# Mutating a minibinder against a stress-response A/B barrel protein

The surface this binder covers is mostly helical, mixing phenylalanine, leucine, alanine and proline with polar and charged side chains. It belongs to a stress-response A/B barrel domain-containing protein from Eubacteriales, and the sequence used may be a single domain of that protein. All structures and binding outcomes here are computed predictions, with nothing measured in an assay.

Target sequence: MIRHILFWKYTDAVKAQHQEAEALKFLQNSVATMRGRIDGLLCIEIGLNLAGGDYDLIFYAELRDEQALQCFQQHPLHAAHRERCKDLVTARLCGDVRVDTN

Starting minibinder, 74 residues: STREFERFPDGSAAQFSREERRDHLEFMIQNAAFYRRQLGGRFGEFLRVLAEASREFAGDEELQAALRELLASQ

A model of the two together, with the target as the first chain:
Amino acid sequence: MIRHILFWKYTDAVKAQHQEAEALKFLQNSVATMRGRIDGLLCIEIGLNLAGGDYDLIFYAELRDEQALQCFQQHPLHAAHRERCKDLVTARLCGDVRVDTN
Amino acid sequence: STREFERFPDGSAAQFSREERRDHLEFMIQNAAFYRRQLGGRFGEFLRVLAEASREFAGDEELQAALRELLASQ
């Protein structure tokens, strides 16, 4: 199993217009369009970084294996999600870790 | 861009199932208030695209009722 973990910041535009709460709800709704619809995508969520610090948001997904991760990253639903979100989030930091579930 | 909502329906060709196109329309309806703020004066174009794309789902009463409720709240 792969844990696919991203940290994001809201864009300056979102912050300047005080739209953080609305942007988060929009991002969560967009994530929901992928949930249960991509083979090998086991779970997917986005939420506030409760720890604070330099990043506002955490995206978390679990993929069955590395091939499922590659398929997810290339999937048309993921491309649509990325396009919806391109002006809402920035400063992408990504980590992928293999976890054995034996 | 003011056209991002069209990019997903453009995939109505080989990349998206009928169910995925339906889910995208439901997403547009559920998030219409956010799109109104983002699009401003171009929100009328958003509604026209939504209404046109929803014709494929004319027999889907749940989707059509949600669309009617949105349009009535103008």

The binder meets the target mainly through its third helix. Each variant is made from the working design, the best so far, and compared with it. Mutated positions always belong to the binder.

## Leucine in place of Phe16, tyrosine in place of Phe27

Introduced together, these mutations are a setback for predicted binding. Phe16, in a loop, originally rests against target Pro76 and Leu77, while Phe27, in helix 3, lies among target Phe26, Asn29, Ser30, Thr33 and Arg84. The variant has no reliable docked structure, and the pairing hides which mutation is responsible.

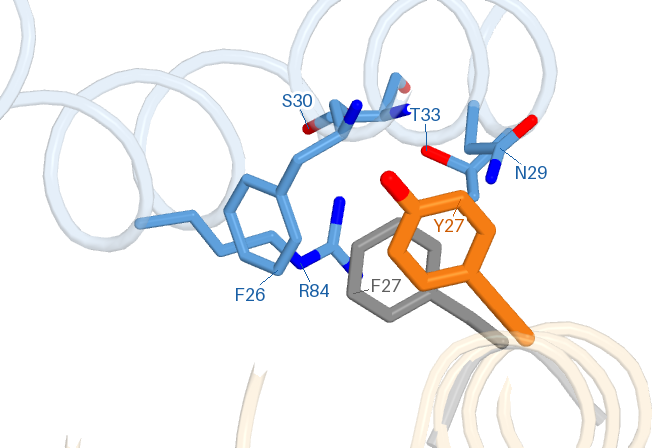
Tyrosine (orange) in place of Phe27 (gray), overlaid on the earlier pose, with target Phe26, Asn29, Ser30, Thr33 and Arg84 in blue. In every panel, a dashed line is a polar contact in that particular model; the description keeps to bonds found in a majority of the models.

## Glutamate in place of His24

When glutamate replaces His24 in helix 3, the modelled complex is about as tight as before. A hydrogen bond to target Arg84 becomes a salt bridge, while binder Glu19 loses its salt bridge to target Arg37. The gain and loss may cancel. The working design keeps histidine.

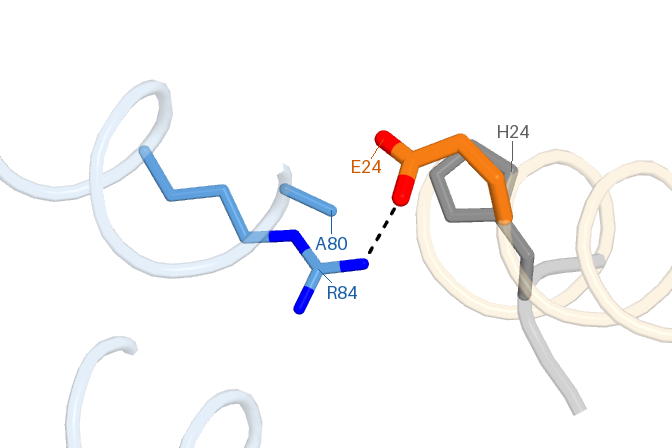
Glutamate in place of His24, beside target Ala80 and Arg84.

## Glutamine in place of Asn31

With glutamine at this helix 3 position, predicted affinity falls. Asn31 sits against target Phe26 and Asn29 and hydrogen-bonds to the latter. The variant cannot be placed with confidence, but its extra methylene may carry the amide past that partner.

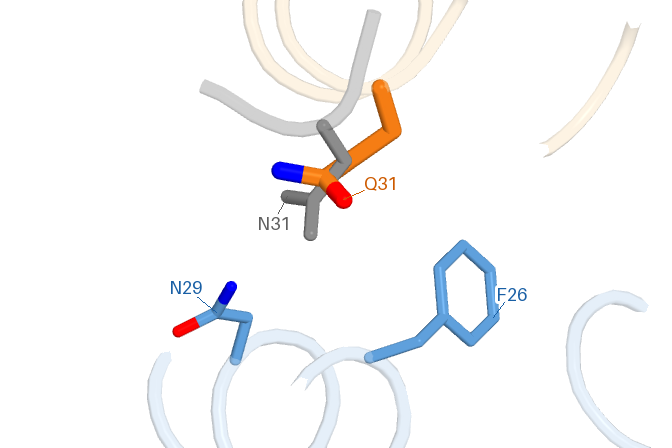
Glutamine in place of Asn31, with target Phe26 and Asn29.

## Arginine in place of Gly11

The Arg11 variant's engagement with the target is predicted to intensify. Neither residue at this helix 2 position makes a lasting target contact, and binder Asn31 loses its packing against target Asn29, so the contacts do not explain the gain. Replacing flexible glycine might steady the helix. This variant becomes the working design.

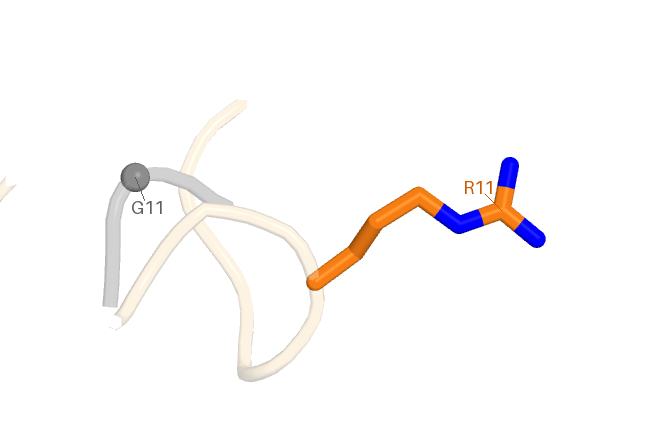
Arginine in place of Gly11, with the earlier binder overlaid on the new pose and no target residue near enough to draw.

## Glutamate in place of Arg37

Introduced into this binder, glutamate at position 37 is a large setback for predicted binding. In the working design, binder Arg37 reaches from helix 3 to lie against target Gln19 and form a salt bridge with target Glu22. No dependable pose emerges for the variant. Reversing the charge probably turns that attraction into repulsion.

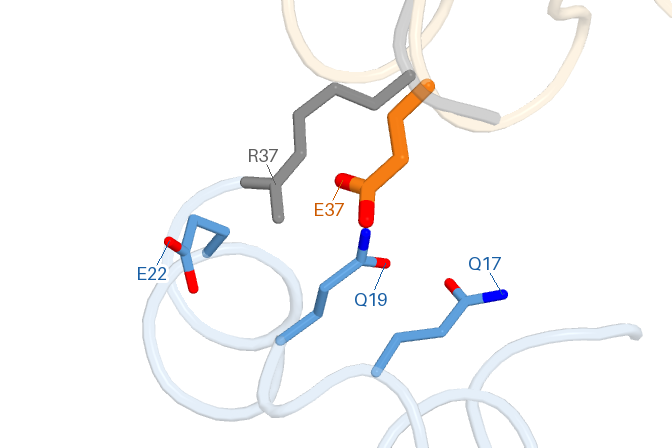
Glutamate in place of binder Arg37, overlaid on the earlier pose near target Gln17, Gln19 and Glu22.

## Proline in place of Asp23

When proline is introduced here, the computed complex is weaker. Asp23 forms a salt bridge with target Arg37, whereas the variant's placement is uncertain. Proline removes the charge, but it also lacks a backbone amide hydrogen and may distort helix 3.

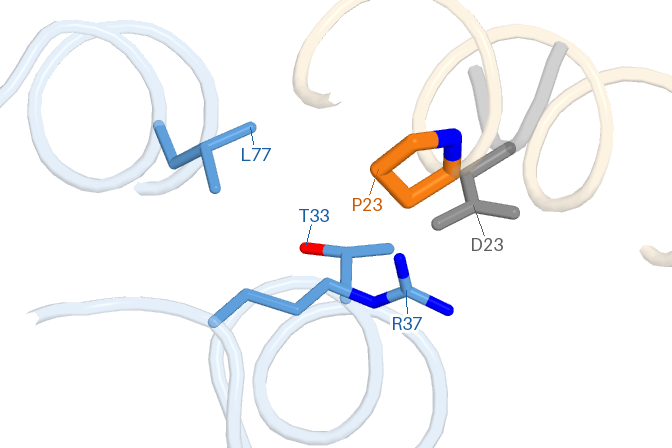
Proline in place of Asp23, with target Thr33, Arg37 and Leu77.

## Tyrosine in place of Phe27

With tyrosine introduced on its own, predicted affinity drops. The phenylalanine ring fits among target Phe26, Asn29, Ser30, Thr33 and Arg84, and the variant has no trustworthy pose. The site may lack room for an added hydroxyl. This mutation could account for the earlier double variant's loss, leaving the effect of Leu16 unknown.

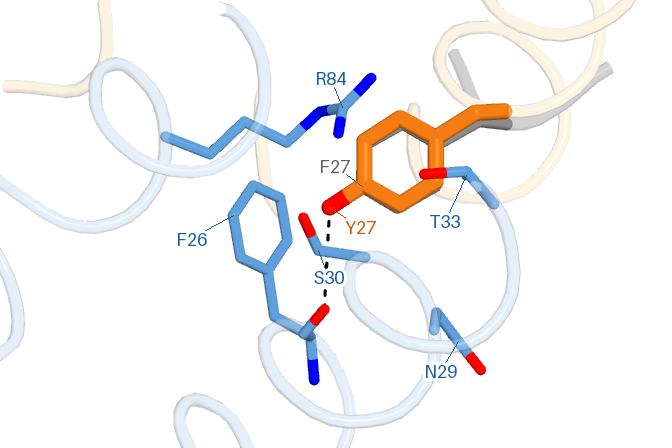
Tyrosine in place of Phe27, among target Phe26, Asn29, Ser30, Thr33 and Arg84.

## Methionine in place of Gln30

The Met30 variant's predicted engagement remains about steady. Gln30, in helix 3, has no persistent target contact, and methionine only grazes target Asn29, probably burying too little surface to matter. Glutamine stays.

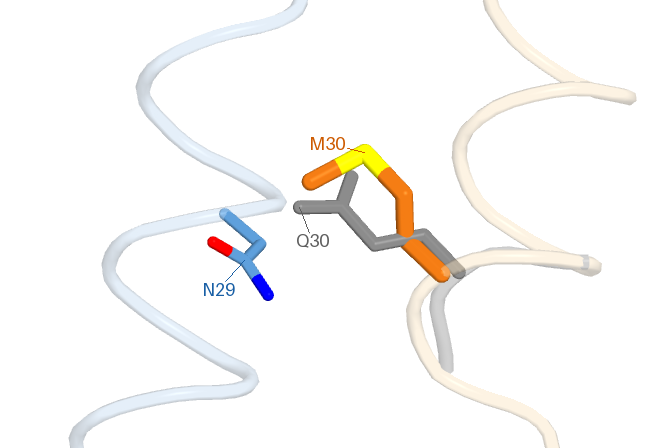
Methionine in place of Gln30, near target Asn29.

## Arginine in place of Glu4

Introduced into helix 1, arginine is a major setback for modelled binding. In the working design, Glu4 lies against target Glu83 and Arg84 and makes a salt bridge with the latter. The variant does not dock convincingly, plausibly because a positive charge now faces Arg84.

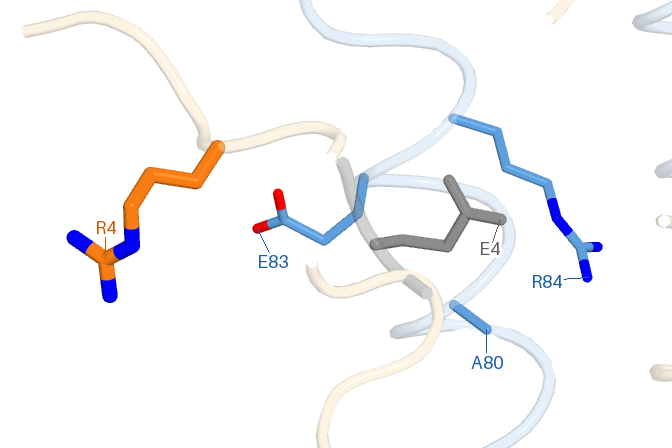
Arginine in place of Glu4, overlaid on the earlier pose beside target Ala80, Glu83 and Arg84.

## Arginine in place of Phe16

When arginine enters this loop position, the predicted complex is much weaker. Phe16 covers target Pro76 and Leu77, and no reliable arrangement is found without it in this variant. A charged guanidinium group is probably a poor partner for that nonpolar patch.

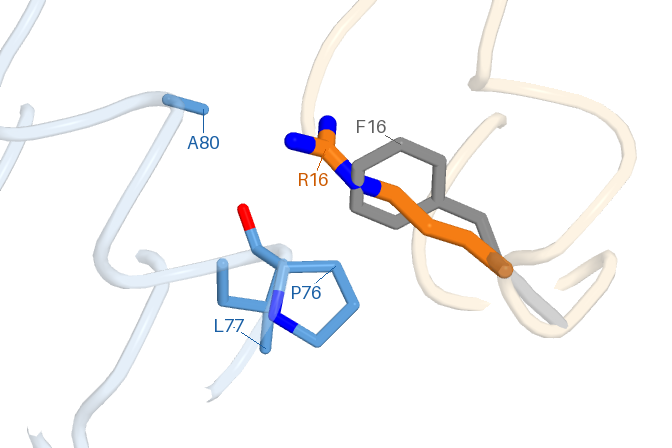
Arginine in place of Phe16, overlaid on the earlier pose with target Pro76, Leu77 and Ala80.

## Tryptophan in place of Phe27, phenylalanine in place of Gln30

With both mutations introduced, computed affinity falls sharply. Phe27 is enclosed by the target site around Phe26, Thr33 and Arg84, while Gln30 has no stable contact. The variant's pose is unresolved. Crowding by tryptophan would fit the tyrosine result, but Phe30 may contribute too.

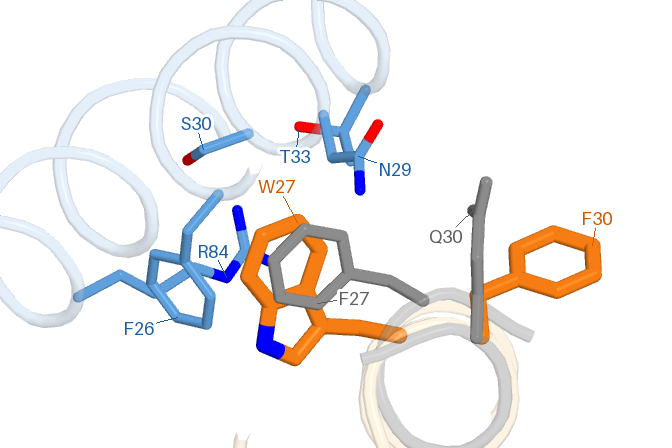
Tryptophan in place of Phe27 and phenylalanine in place of Gln30, with target Phe26, Asn29, Ser30, Thr33 and Arg84.

## Leucine in place of Phe34

The Leu34 variant's engagement is predicted to fade markedly. Phe34, in helix 3, nestles among target Glu22, Ala23, Phe26 and Leu88. The variant cannot be positioned reliably. Leucine is also hydrophobic, which suggests that the site needs the reach and flat face of the ring.

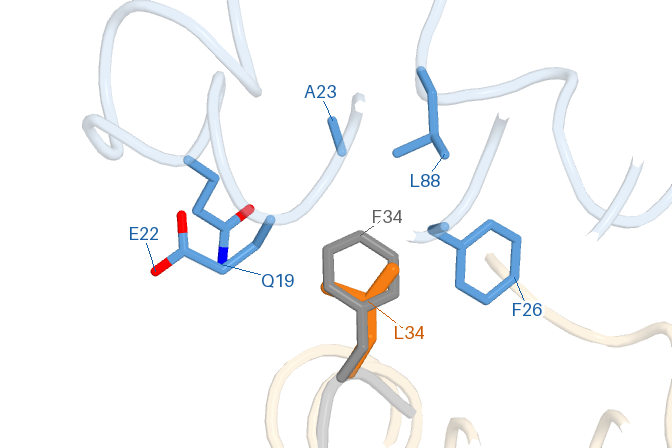
Leucine in place of Phe34, with target Gln19, Glu22, Ala23, Phe26 and Leu88.

## Histidine in place of Phe34

Introduced at the same position, histidine is a setback for predicted binding. It keeps the contact with target Phe26 but loses Glu22, Ala23 and Leu88. Binder Glu4 also stops packing against target Glu83, and binder Gln38 loses its hydrogen bond to target Gln19. A smaller, polar ring seems to fill the site only partly.

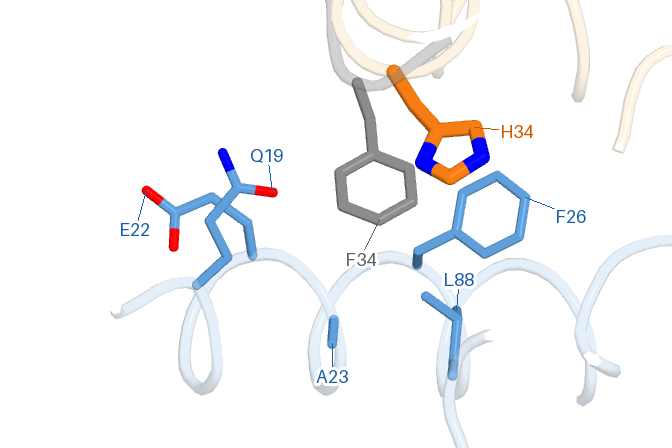
Histidine in place of Phe34, with target Gln19, Glu22, Ala23, Phe26 and Leu88.

## Phenylalanine in place of Tyr35

When phenylalanine is introduced at this helix 3 position, the modelled complex is far weaker. Tyr35 leans on target Phe26, and the variant yields no credible pose. Only a hydroxyl is removed, and it has no identified hydrogen bond to the target, so the contacts leave this loss unexplained.

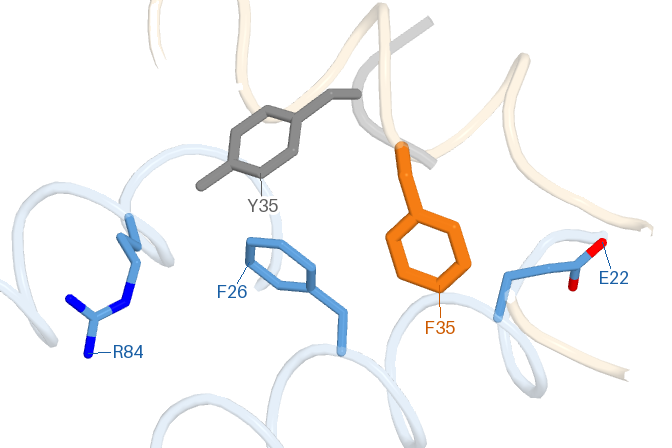
Phenylalanine in place of Tyr35, with target Glu22, Phe26 and Arg84.

## Serine in place of Gln15, asparagine in place of Gln30

With these two mutations, predicted affinity declines. Gln15, in helix 2, touches target Pro76, but the shorter serine does not, and binder Phe16 loses contact with target Leu77. Position 30 has no lasting contact before or after. Looser coverage of the Pro76 patch is a plausible cause, though neither mutation is tested alone.

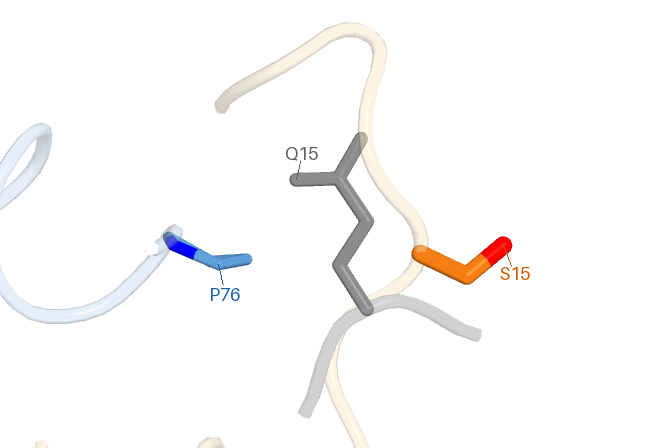
Serine in place of Gln15, near target Pro76.

## Tyrosine in place of Phe34

The Tyr34 variant's predicted engagement fades greatly. The fit of Phe34 against target Glu22, Ala23, Phe26 and Leu88 gives way to an uncertain pose. The hydroxyl may clash or be buried without a partner. Together with leucine and histidine, this suggests a site that selects for both shape and nonpolar character.

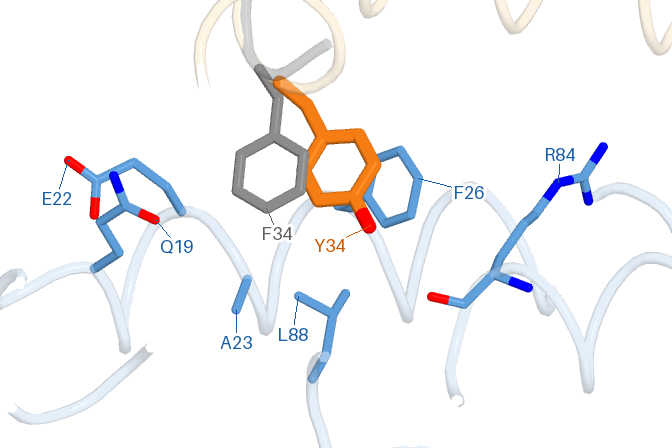
Tyrosine in place of Phe34, overlaid on the earlier pose with target Gln19, Glu22, Ala23, Phe26, Arg84 and Leu88.

## Valine in place of Asp23

Introduced into this binder, valine is a large improvement for predicted binding. The salt bridge to target Arg37 is replaced by packing against that residue and target Thr33, and binder Asn31 regains its packing on target Asn29. Several contacts go: binder Gln15 with target Pro76, binder Glu19 with target Arg37, and binder Arg37 with target Gln19.

Covering the threonine methyl and the arginine's aliphatic stem appears to be worth more than the ion pair. Since valine also removes the charge, proline's loss more likely reflects its backbone or shape. The valine variant becomes the working design.

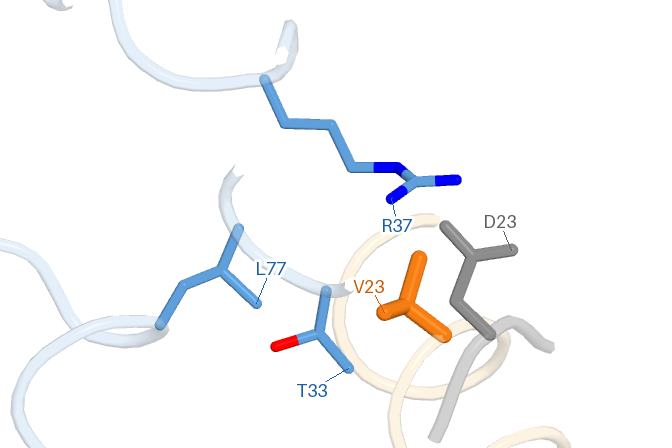
Valine in place of Asp23, with target Thr33, Arg37 and Leu77.

## Methionine in place of Phe16, arginine in place of Gln38

When both are introduced, the predicted complex is tighter. Phe16 by now touches only target Pro76, whereas methionine reaches Leu77 as well, perhaps because it is flexible and still nonpolar. In helix 3, Gln38's hydrogen bond to target Gln19 gives way to glancing contacts between Arg38 and target Gln19, Asp87 and Leu88.

Binder Gln15 also returns to target Pro76, and binder Glu20 gains a hydrogen bond to target His75. The credit cannot be divided between the mutations, and both enter the working design.

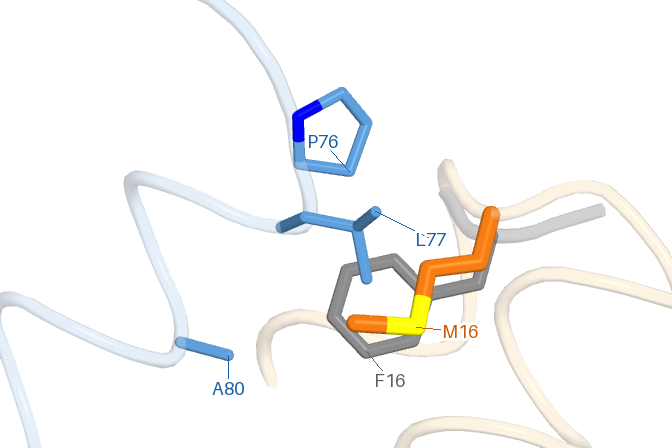
Methionine in place of Phe16, with target Pro76, Leu77 and Ala80.

## Proline in place of Ser17, glutamate in place of Arg55

With this pair introduced, modelled affinity falls. Neither loop position 17 nor helix 4 position 55 holds a target contact before or after. Binder Val23 gains contact with target Leu77, while binder Gln15 loses target Pro76. Proline might reshape the loop, but the contacts do not establish a cause, and neither mutation is kept.

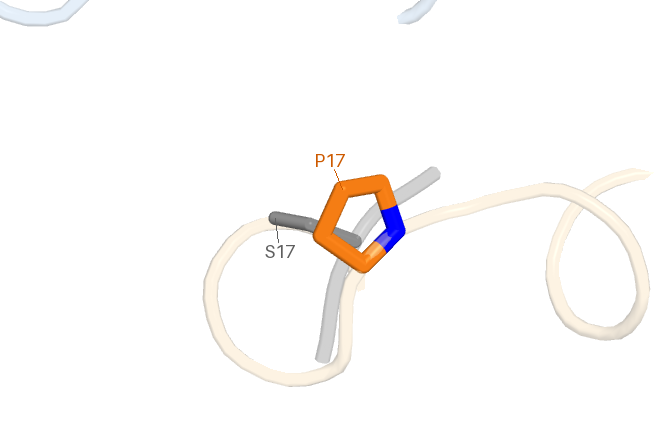
Proline in place of Ser17, with no target residue near enough to draw.

## The resulting design

The best design carries Arg11, Met16, Val23 and Arg38. It is predicted to bind much better than the starting binder, with a confidently modelled interface.

Final sequence: STREFERFPDRSAAQMSREERRVHLEFMIQNAAFYRRRLGGRFGEFLRVLAEASREFAGDEELQAALRELLASQ

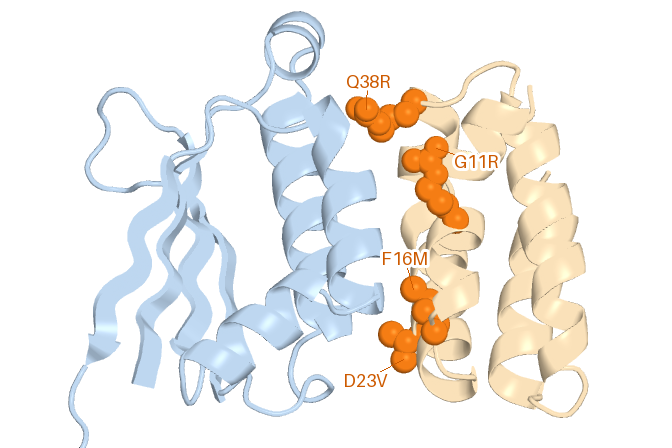
The whole final complex, with the target pale blue, the binder pale orange and side chains that differ from the start as orange spheres.

## What this target wants from a binder

The predictions favor phenylalanines at binder positions 27 and 34, both touching target Phe26, supported by Asn31 and Tyr35. Every replacement tried at these positions lowers predicted binding, even conservative ones.

They also favor nonpolar coverage nearby: valine at 23 against target Thr33 and Arg37, and an uncharged, hydrophobic residue at 16 over target Pro76 and Leu77. Methionine serves there, though it is tested only alongside Arg38. Arginine is preferred to glycine at 11, without a direct contact to explain why.

Among polar contacts, the predictions favor a positive residue at binder position 37 facing target Glu22, and accept histidine or glutamate at 24 facing target Arg84. They argue against charge reversals at 4 and 37, arginine at 16, proline at 23, and added hydroxyls on the two central phenylalanines.